# A helical minibinder against GrpE

The starting design was a 65-residue minibinder that laid its second and third helices along a helical surface of the protein GrpE from Bacteroidota. All complexes described here were modeled, and the binding outcomes were predicted from them rather than measured.

Target: MKQKKHDSGQTAQGQPQAEQTVGQETDAQSPEGQDAAQEPDPQAELARQKDAYLRLYAEFDNYKKRSARERVEWIKMASSEVLESLLPVLDDFERGIAEAHKHSKEEDIKGFELIYSKLMGVLKQKGLSQMEVNKGDDFDVDMHDAIAQIPSEDEKLKGKIVDVTQKGYKLGDRVIRYAKVVVGA

Starting binder: QSLRERLQKKLRKYQENGGTAEAFAEVIEDFLEAFLEMLDNADDMDEEDIEEDFEAMKEFFKALQ

Computed backbone of the complex, before any changes:
């Protein structure tokens, strides 16, 4: 026991010490067994153990930070999968509205449209946005999936979007479903 | 009551009401409220519970199609 501590740790209660001098009364002479007993310096061994602890703590801290980032990404990807499952249901809702417009008075479908509008507003508030794709827009491989080409007599529509067959959606800046479009040829 | 049980109850009520557009929209609105609430609380959930809830949600939408 000894000893002392330097940062007032000696005084501030300082230092946890457990040091043992290995008593070396030559009961055994194993050459490899004597390394600790022959030149043991308790302070050097303590320093080595402190260094090992600090290294382990840094490795643990790095693991914690990586795990937190991986969890955030996993939740983001998993929630995207849920939203992708919702998109066909939204497509069906919109198709139902379009069909009702063909066969019904405006008044009969107004409640339907109000409910849909509220739903889309809630989705948009949480970052889900519908891509706006119009006839004549440029084709963009990052947002559109061209499923067909149709001959166009209007030269201005060659290479442009002619029709949207399935709406695309984004979550924030991330595309979760490409818009399926027809391009003029 | 688990999210799966709540969604299955909502689905049965929708089907019993004849699958009207108003009932359908109500079910979707209730789902969105639950989904957003779960995302807000996700930091406090175990991963197994999150996975179970997400799978229940995906199954729910398959049944609505």
């Amino acid at each position: 026991m000894k000893q002392k501590k330097h940062d007032s740790g000696q005084t501030a209660q300082g230092q946890p010490q457990a040091e043992q001098t290995v008593g070396q009364e030559t009961d055994a002479q194993s050459p490899e067994g004597q390394d600790a007993a022959q030149e043991p310096d308790p302070q050097a061994e303590l320093a080595r153990q402190k260094d090992a602890y600090l290294r382990l703590y840094a490795e643990f801290d790095n693991y914690k930070k990586r795990s937190a980032r991986e969890r955030v990404e996993w939740i983001k990807m998993a929630s995207s999968e849920v939203l992708e499952s919702l998109l066909p249901v939204l497509d069906d809702f919109e198709r139902g509205i379009a069909e009702a417009h063909k066969h019904s008075k405006e008044e009969d479908i107004k409640g339907f449209e109000l409910i849909y509008s509220k739903l889309m507003g809630v989705l948009k508030q949480k970052g889900l946005s519908q891509m706006e794709v119009n006839k004549g827009d440029d084709f963009d491989v990052d947002m559109h999936d061209a499923i067909a080409q149709i001959p166009s007599e209007d030269e201005k529509l060659k290479g442009k979007i002619v029709d949207v067959t399935q709406k695309g959606y984004k979550l924030g800046d991330r595309v979760i479903r490409y818009a399926k479009v027809v391009v003029g040829a | 009551q688990s999210l799966r049980e709540r969604l299955q109850k909502k689905l049965r009520k929708y089907q019993e009401n004849g699958g009207t557009a108003e009932a359908f929209a109500e079910v979707i609105e209730d789902f969105l409220e639950a989904f957003l609430e779960m995302l807000d609380n996700a930091d406090d959930m175990d991963e197994e519970d999150i996975e179970e809830d997400f799978e229940a949600m995906k199954e729910f939408f398959k049944a609505l199609q």

Binder helix 2 covered a mostly hydrophobic stretch including target Leu86, Val89, Phe93, Phe112 and Leu119. Helix 3 ran from target Trp74 past Val82 to Val89, and the connecting loop met target Arg71. Below, residues numbered up to 65 are the binder's and higher numbers are the target's. Each variant was compared with its parent, the best design at that point.

## The two contact helices

K58I replaced a helix 3 lysine that lay against target Val82 and formed a salt bridge with Glu81. The prediction was that it weakened binding. Ile58 touched Glu81, Val82 and Ser85 but could not pair with the acid, which probably explained the loss.

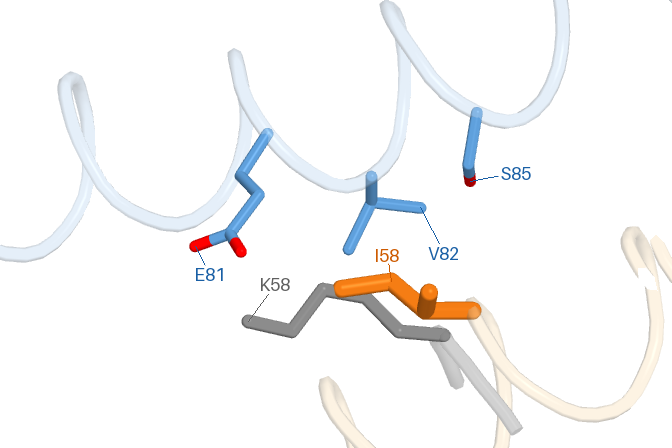
K58I beside target Glu81, Val82 and Ser85, with the old side chain gray, the new one orange and target residues blue. Each close-up shows one of several predicted models, with close polar atoms joined by dashes; only those that persist from model to model count as bonds in the text.

F24M changed a helix 2 residue resting on target Val89 and Phe93. Per the model, it probably enhanced recognition of the target, and it became the parent. Met24 kept the same partners, so the contacts did not explain the gain; a flexible chain may have fitted more easily than a ring.

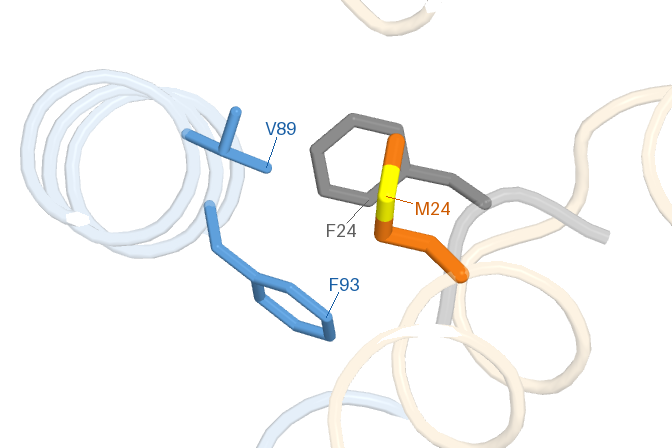
F24M beside target Val89 and Phe93.

I28M altered a side chain touching target Leu86, Leu119 and Leu123. In a test, it would be expected to come out level with the parent, and it was not kept. Met28 traded Leu123 for Phe93, apparently exchanging one hydrophobic contact for a comparable one.

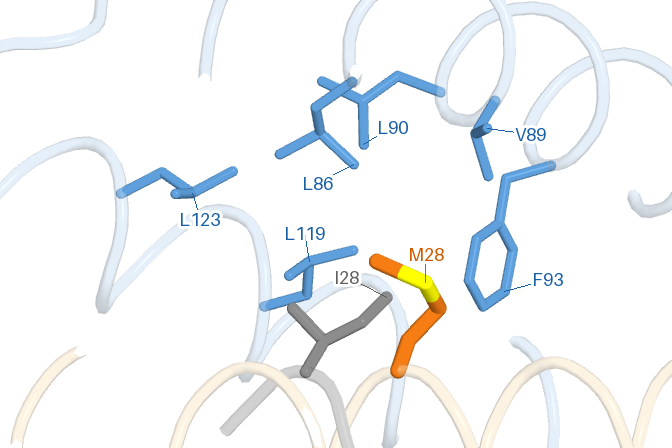
I28M among target Leu86, Phe93, Leu119 and Leu123.

A25G/I28M/E55Q combined that mutation with changes at Ala25, which touched target Phe93 and Leu119, and Glu55, which had no lasting target partner. The binder ended up with about the same predicted binding, and the parent stayed. Gly25 only grazed Ile115, Met28 retained Leu119, and Gln55 remained unengaged. The thinner packing did not explain why the result held level.

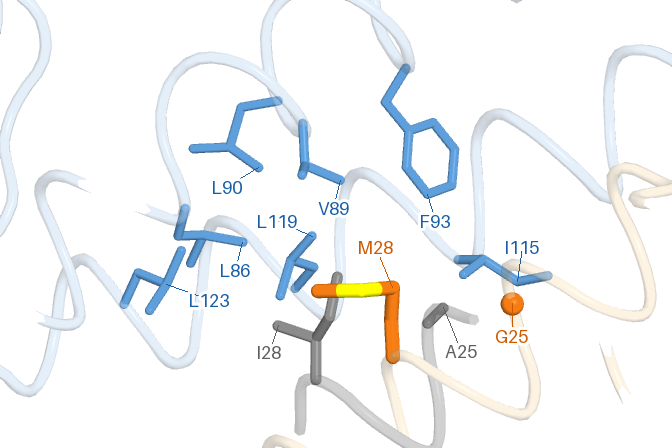
I28M and A25G near target Phe93, Ile115 and Leu119.

E29D/K58I shortened Glu29, which lay on target Val122, and again removed the lysine paired with Glu81. This variant was predicted to bind more loosely. Asp29 touched Ile115 and formed a salt bridge with Lys118, but the Glu81 bridge was gone. Given its effect alone, K58I was the likelier cause.

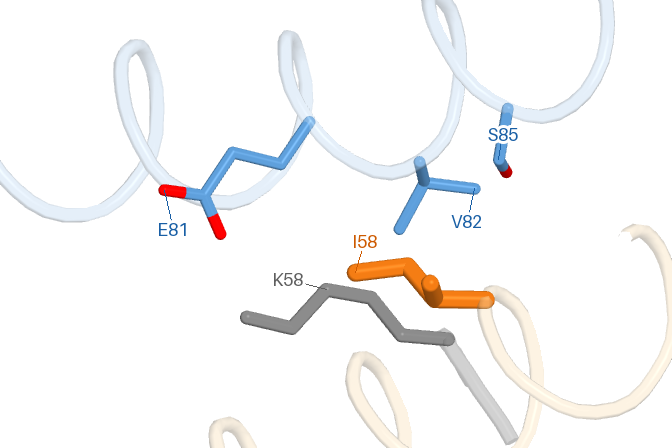
K58I near target Glu81, Val82 and Ser85.

F31L/L32E changed Phe31, which sat on target Val82, and Leu32, which met Leu123, Lys126 and Leu128. The computed result was much weaker binding. No reliable placement emerged, so new contacts could not be read. Losing a ring and putting charge into a largely nonpolar patch could both have contributed.

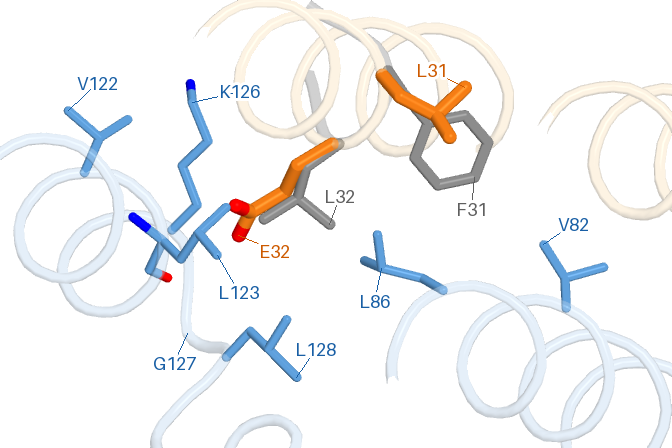
F31L and L32E laid onto the parent's pose, near target Val82, Leu123, Lys126 and Leu128.

A21V/I28M enlarged Ala21, next to target Phe93 and Phe112, and again replaced the isoleucine touching Leu86, Leu119 and Leu123. Per the model, the pair probably improved recognition, and both mutations were carried forward. Val21 added Gly96 and Ile97 to its neighbors, while Met28 met Val89, Phe93 and Leu119. Since I28M alone had been neutral, the larger Val21 probably supplied the gain, perhaps in concert with Met28.

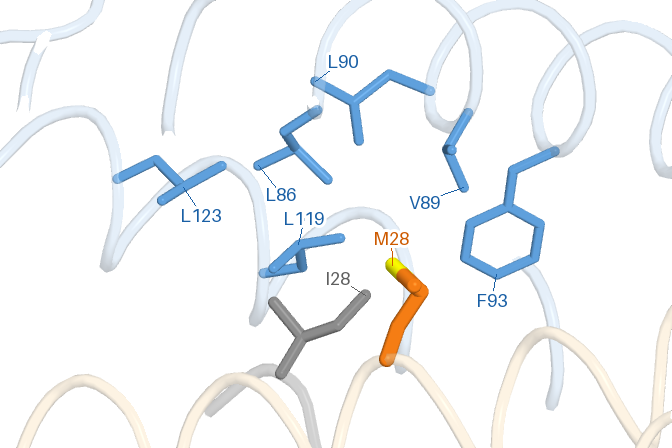
I28M near target Val89, Phe93 and Leu119.

## The rim and the hydrophobic center

E22Y/D43E/Q65E changed peripheral residues: Glu22 touched target Phe112, Asp43 brushed Arg71, and Gln65 rested on Pro88. If tested, it would be expected to fall far behind the parent. Tyr22 met Asp108 instead of Phe112, and binder Val21 lost Phe93, while Glu43 and Glu65 kept the earlier contacts. Disturbed packing near position 22 was a possible cause, though no mutation was isolated.

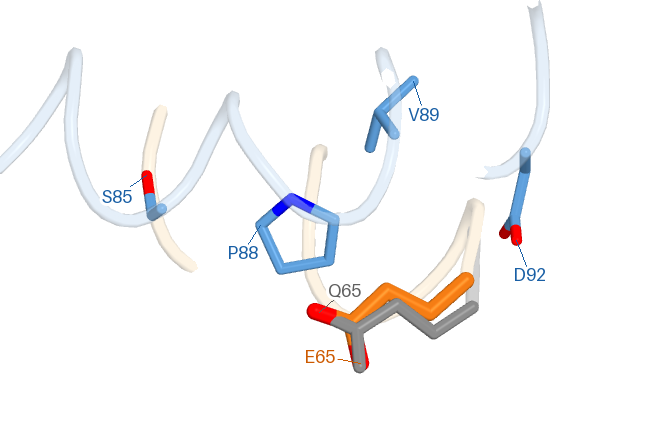
Q65E near target Ser85, Pro88, Val89 and Asp92.

L32V/F54Q shrank Leu32, which touched target Leu119 and Val122, and replaced the ring lying across Ala78, Ser79 and Val82. In the model, the binder ended up binding far worse. Val32 kept its partners, but Gln54 reached only Ala78, and binder Glu47 lost Trp74. That suggested the missing ring mattered, although Val32 may also have cost something.

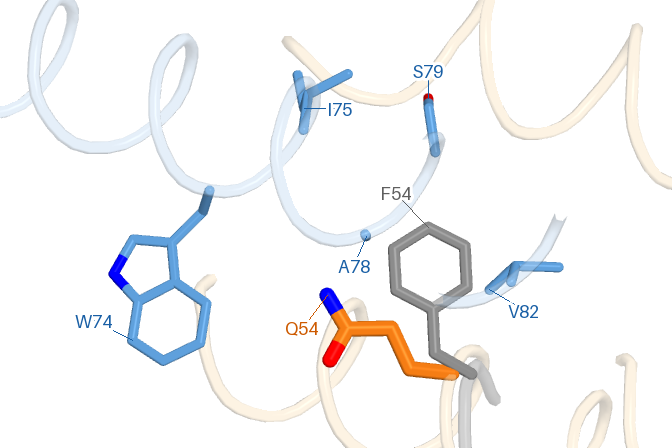
F54Q near target Ala78, Ser79 and Val82.

A25D/F54Y put an acid where Ala25 met target Phe93, Phe112 and Ile115, and added a hydroxyl to the ring over Ala78, Ser79 and Val82. Predicted binding was far looser. The complex had no dependable arrangement. Burying either polar group without a partner could have been costly, especially the charged aspartate.

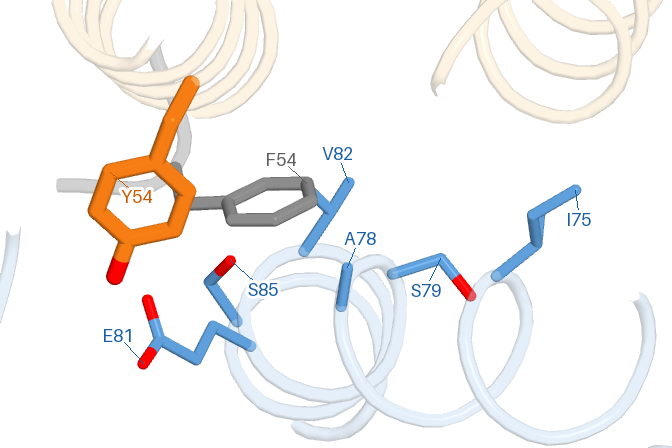
F54Y near target Ala78, Ser79 and Val82.

## The loop and its flanking helices

E29D/A42P/E47D changed Glu29 on target Ile115, Ala42 with its backbone hydrogen bond to Arg71, and Glu47 on Trp74. The prediction was that it strengthened binding, and it became the parent. Asp29 formed a salt bridge with Lys118, and Asp47 formed one with Arg71 while staying on Trp74. Pro42 kept the hydrogen bond and added packing against Ile75. Better charge pairing and a stiffer loop were plausible reasons, but their shares could not be separated.

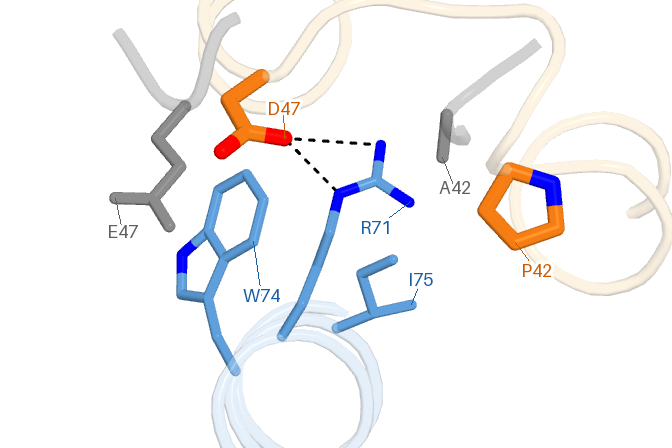
E47D and A42P beside target Arg71, Trp74 and Ile75.

F31L, now alone, replaced a ring touching target Val82, Leu86 and Leu119. According to the model, it probably impaired recognition severely. Leu31 made no persistent target contact, and binder Val21 and Met24 also lost contacts. Phenylalanine seemed to span a gap that leucine could not, helping to seat helix 2.

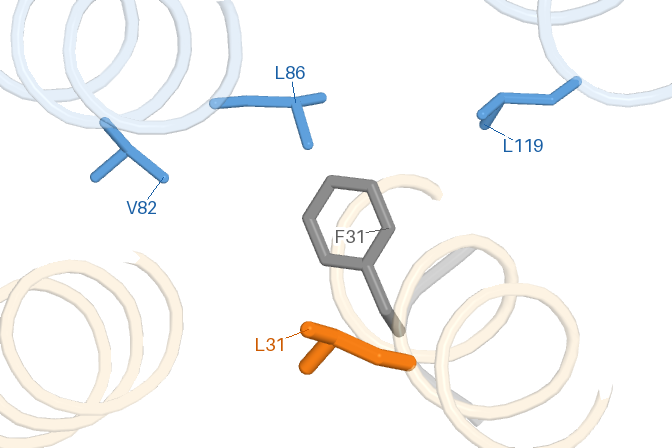
F31L beside target Val82, Leu86 and Leu119.

L32Y/D47L/F54N changed Leu32 on target Leu119 and Val122, Asp47 on Arg71 and Trp74, and Phe54 on the patch from Ile75 to Val82. In a test, it would be expected to trail the parent by a wide margin. The model could not place it with confidence. Crowding at 32, lost charge at 47 and lost ring packing at 54 were all possible causes.

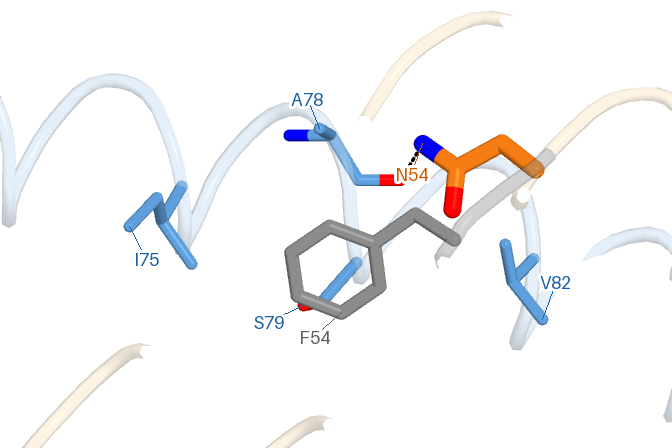
F54N near target Ile75, Ala78, Ser79 and Val82.

M45R changed a loop residue whose backbone hydrogen-bonded to target Arg71. The modeled binder ended up binding about as well as before, and the parent was retained. Arg45 kept the bond, which presumably depended little on the side chain.

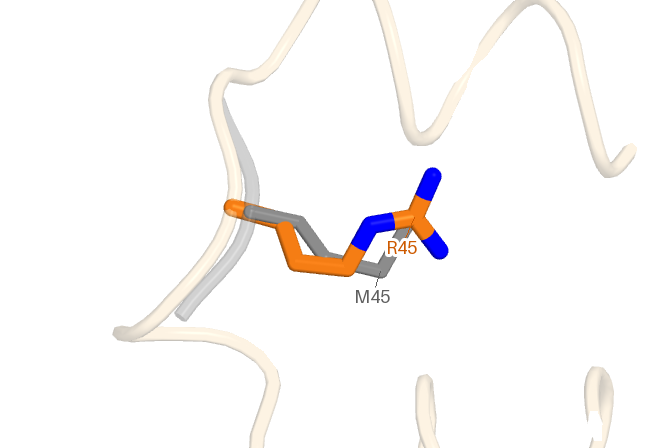
M45R, with no target residue close enough to be drawn.

D47P/F61Y replaced the aspartate engaging target Arg71 and Trp74, and the phenylalanine against Val82, Ser85, Leu86 and Val89. This pair was predicted to bind far more loosely. No trustworthy complex resulted. Proline could not keep the salt bridge, and the tyrosine hydroxyl may have suited its mostly nonpolar surroundings poorly; either could have been responsible.

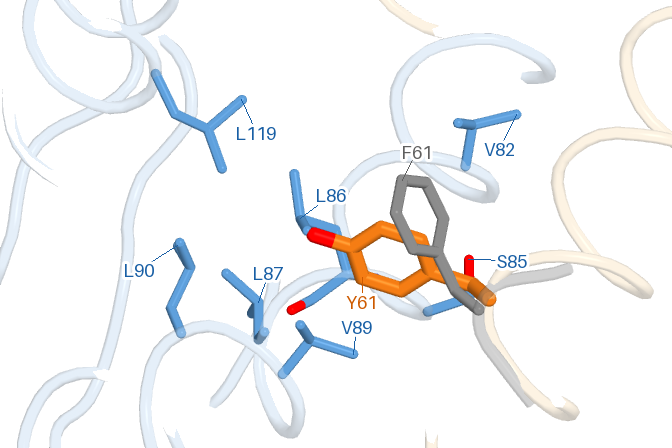
F61Y laid onto the parent's pose, near target Val82, Ser85, Leu86 and Val89.

V21A/I50D trimmed Val21, which touched target Gly111 and Phe112, and put an acid where Ile50 lay on Trp74. The prediction was that it greatly weakened binding. The binder's position was left uncertain. Because earlier designs had tolerated Ala21, charge against the tryptophan was the stronger suspect, though it was not tried alone.

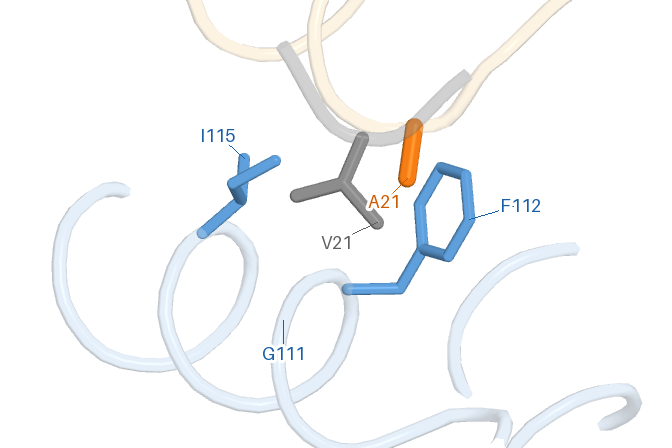
V21A laid onto the parent's pose, near target Gly111, Phe112 and Ile115.

## The whole interface

The best design carried A21V/F24M/I28M/E29D/A42P/E47D. It was predicted to bind far better than the start, with a confidently modeled interface.

Final binder: QSLRERLQKKLRKYQENGGTVEAMAEVMDDFLEAFLEMLDNPDDMDDEDIEEDFEAMKEFFKALQ

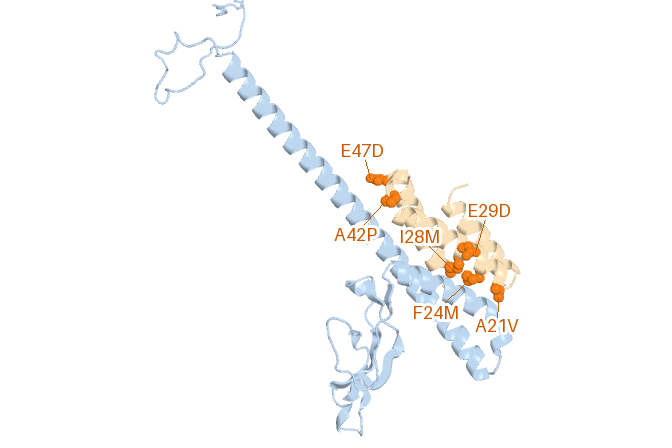
The final complex, with the target pale blue, the binder pale orange and side chains that differ from the start as orange spheres.

The predictions favored a hydrophobic center, with binder Phe31, Phe35, Phe54 and Phe61 gathered around target Val82; the evidence was most direct for Phe31. Toward target Phe93, Phe112 and Ile115, they favored valine at 21, methionine at 24 and a small uncharged residue at 25. Position 28 accepted isoleucine or methionine, and the best design kept nonpolar Leu32 and Ile50.

Around that center, the favored design matched charges: binder Lys58 with target Glu81, Asp29 with Lys118, and Asp47 with Arg71, which also bonded to the backbone of the Pro42 loop. The predictions argued against shrinking Phe31 or giving up the Lys58 salt bridge. Less directly, through combined mutations, they also argued against acids at 25, 32 or 50 and more polar replacements for Phe54 or Phe61.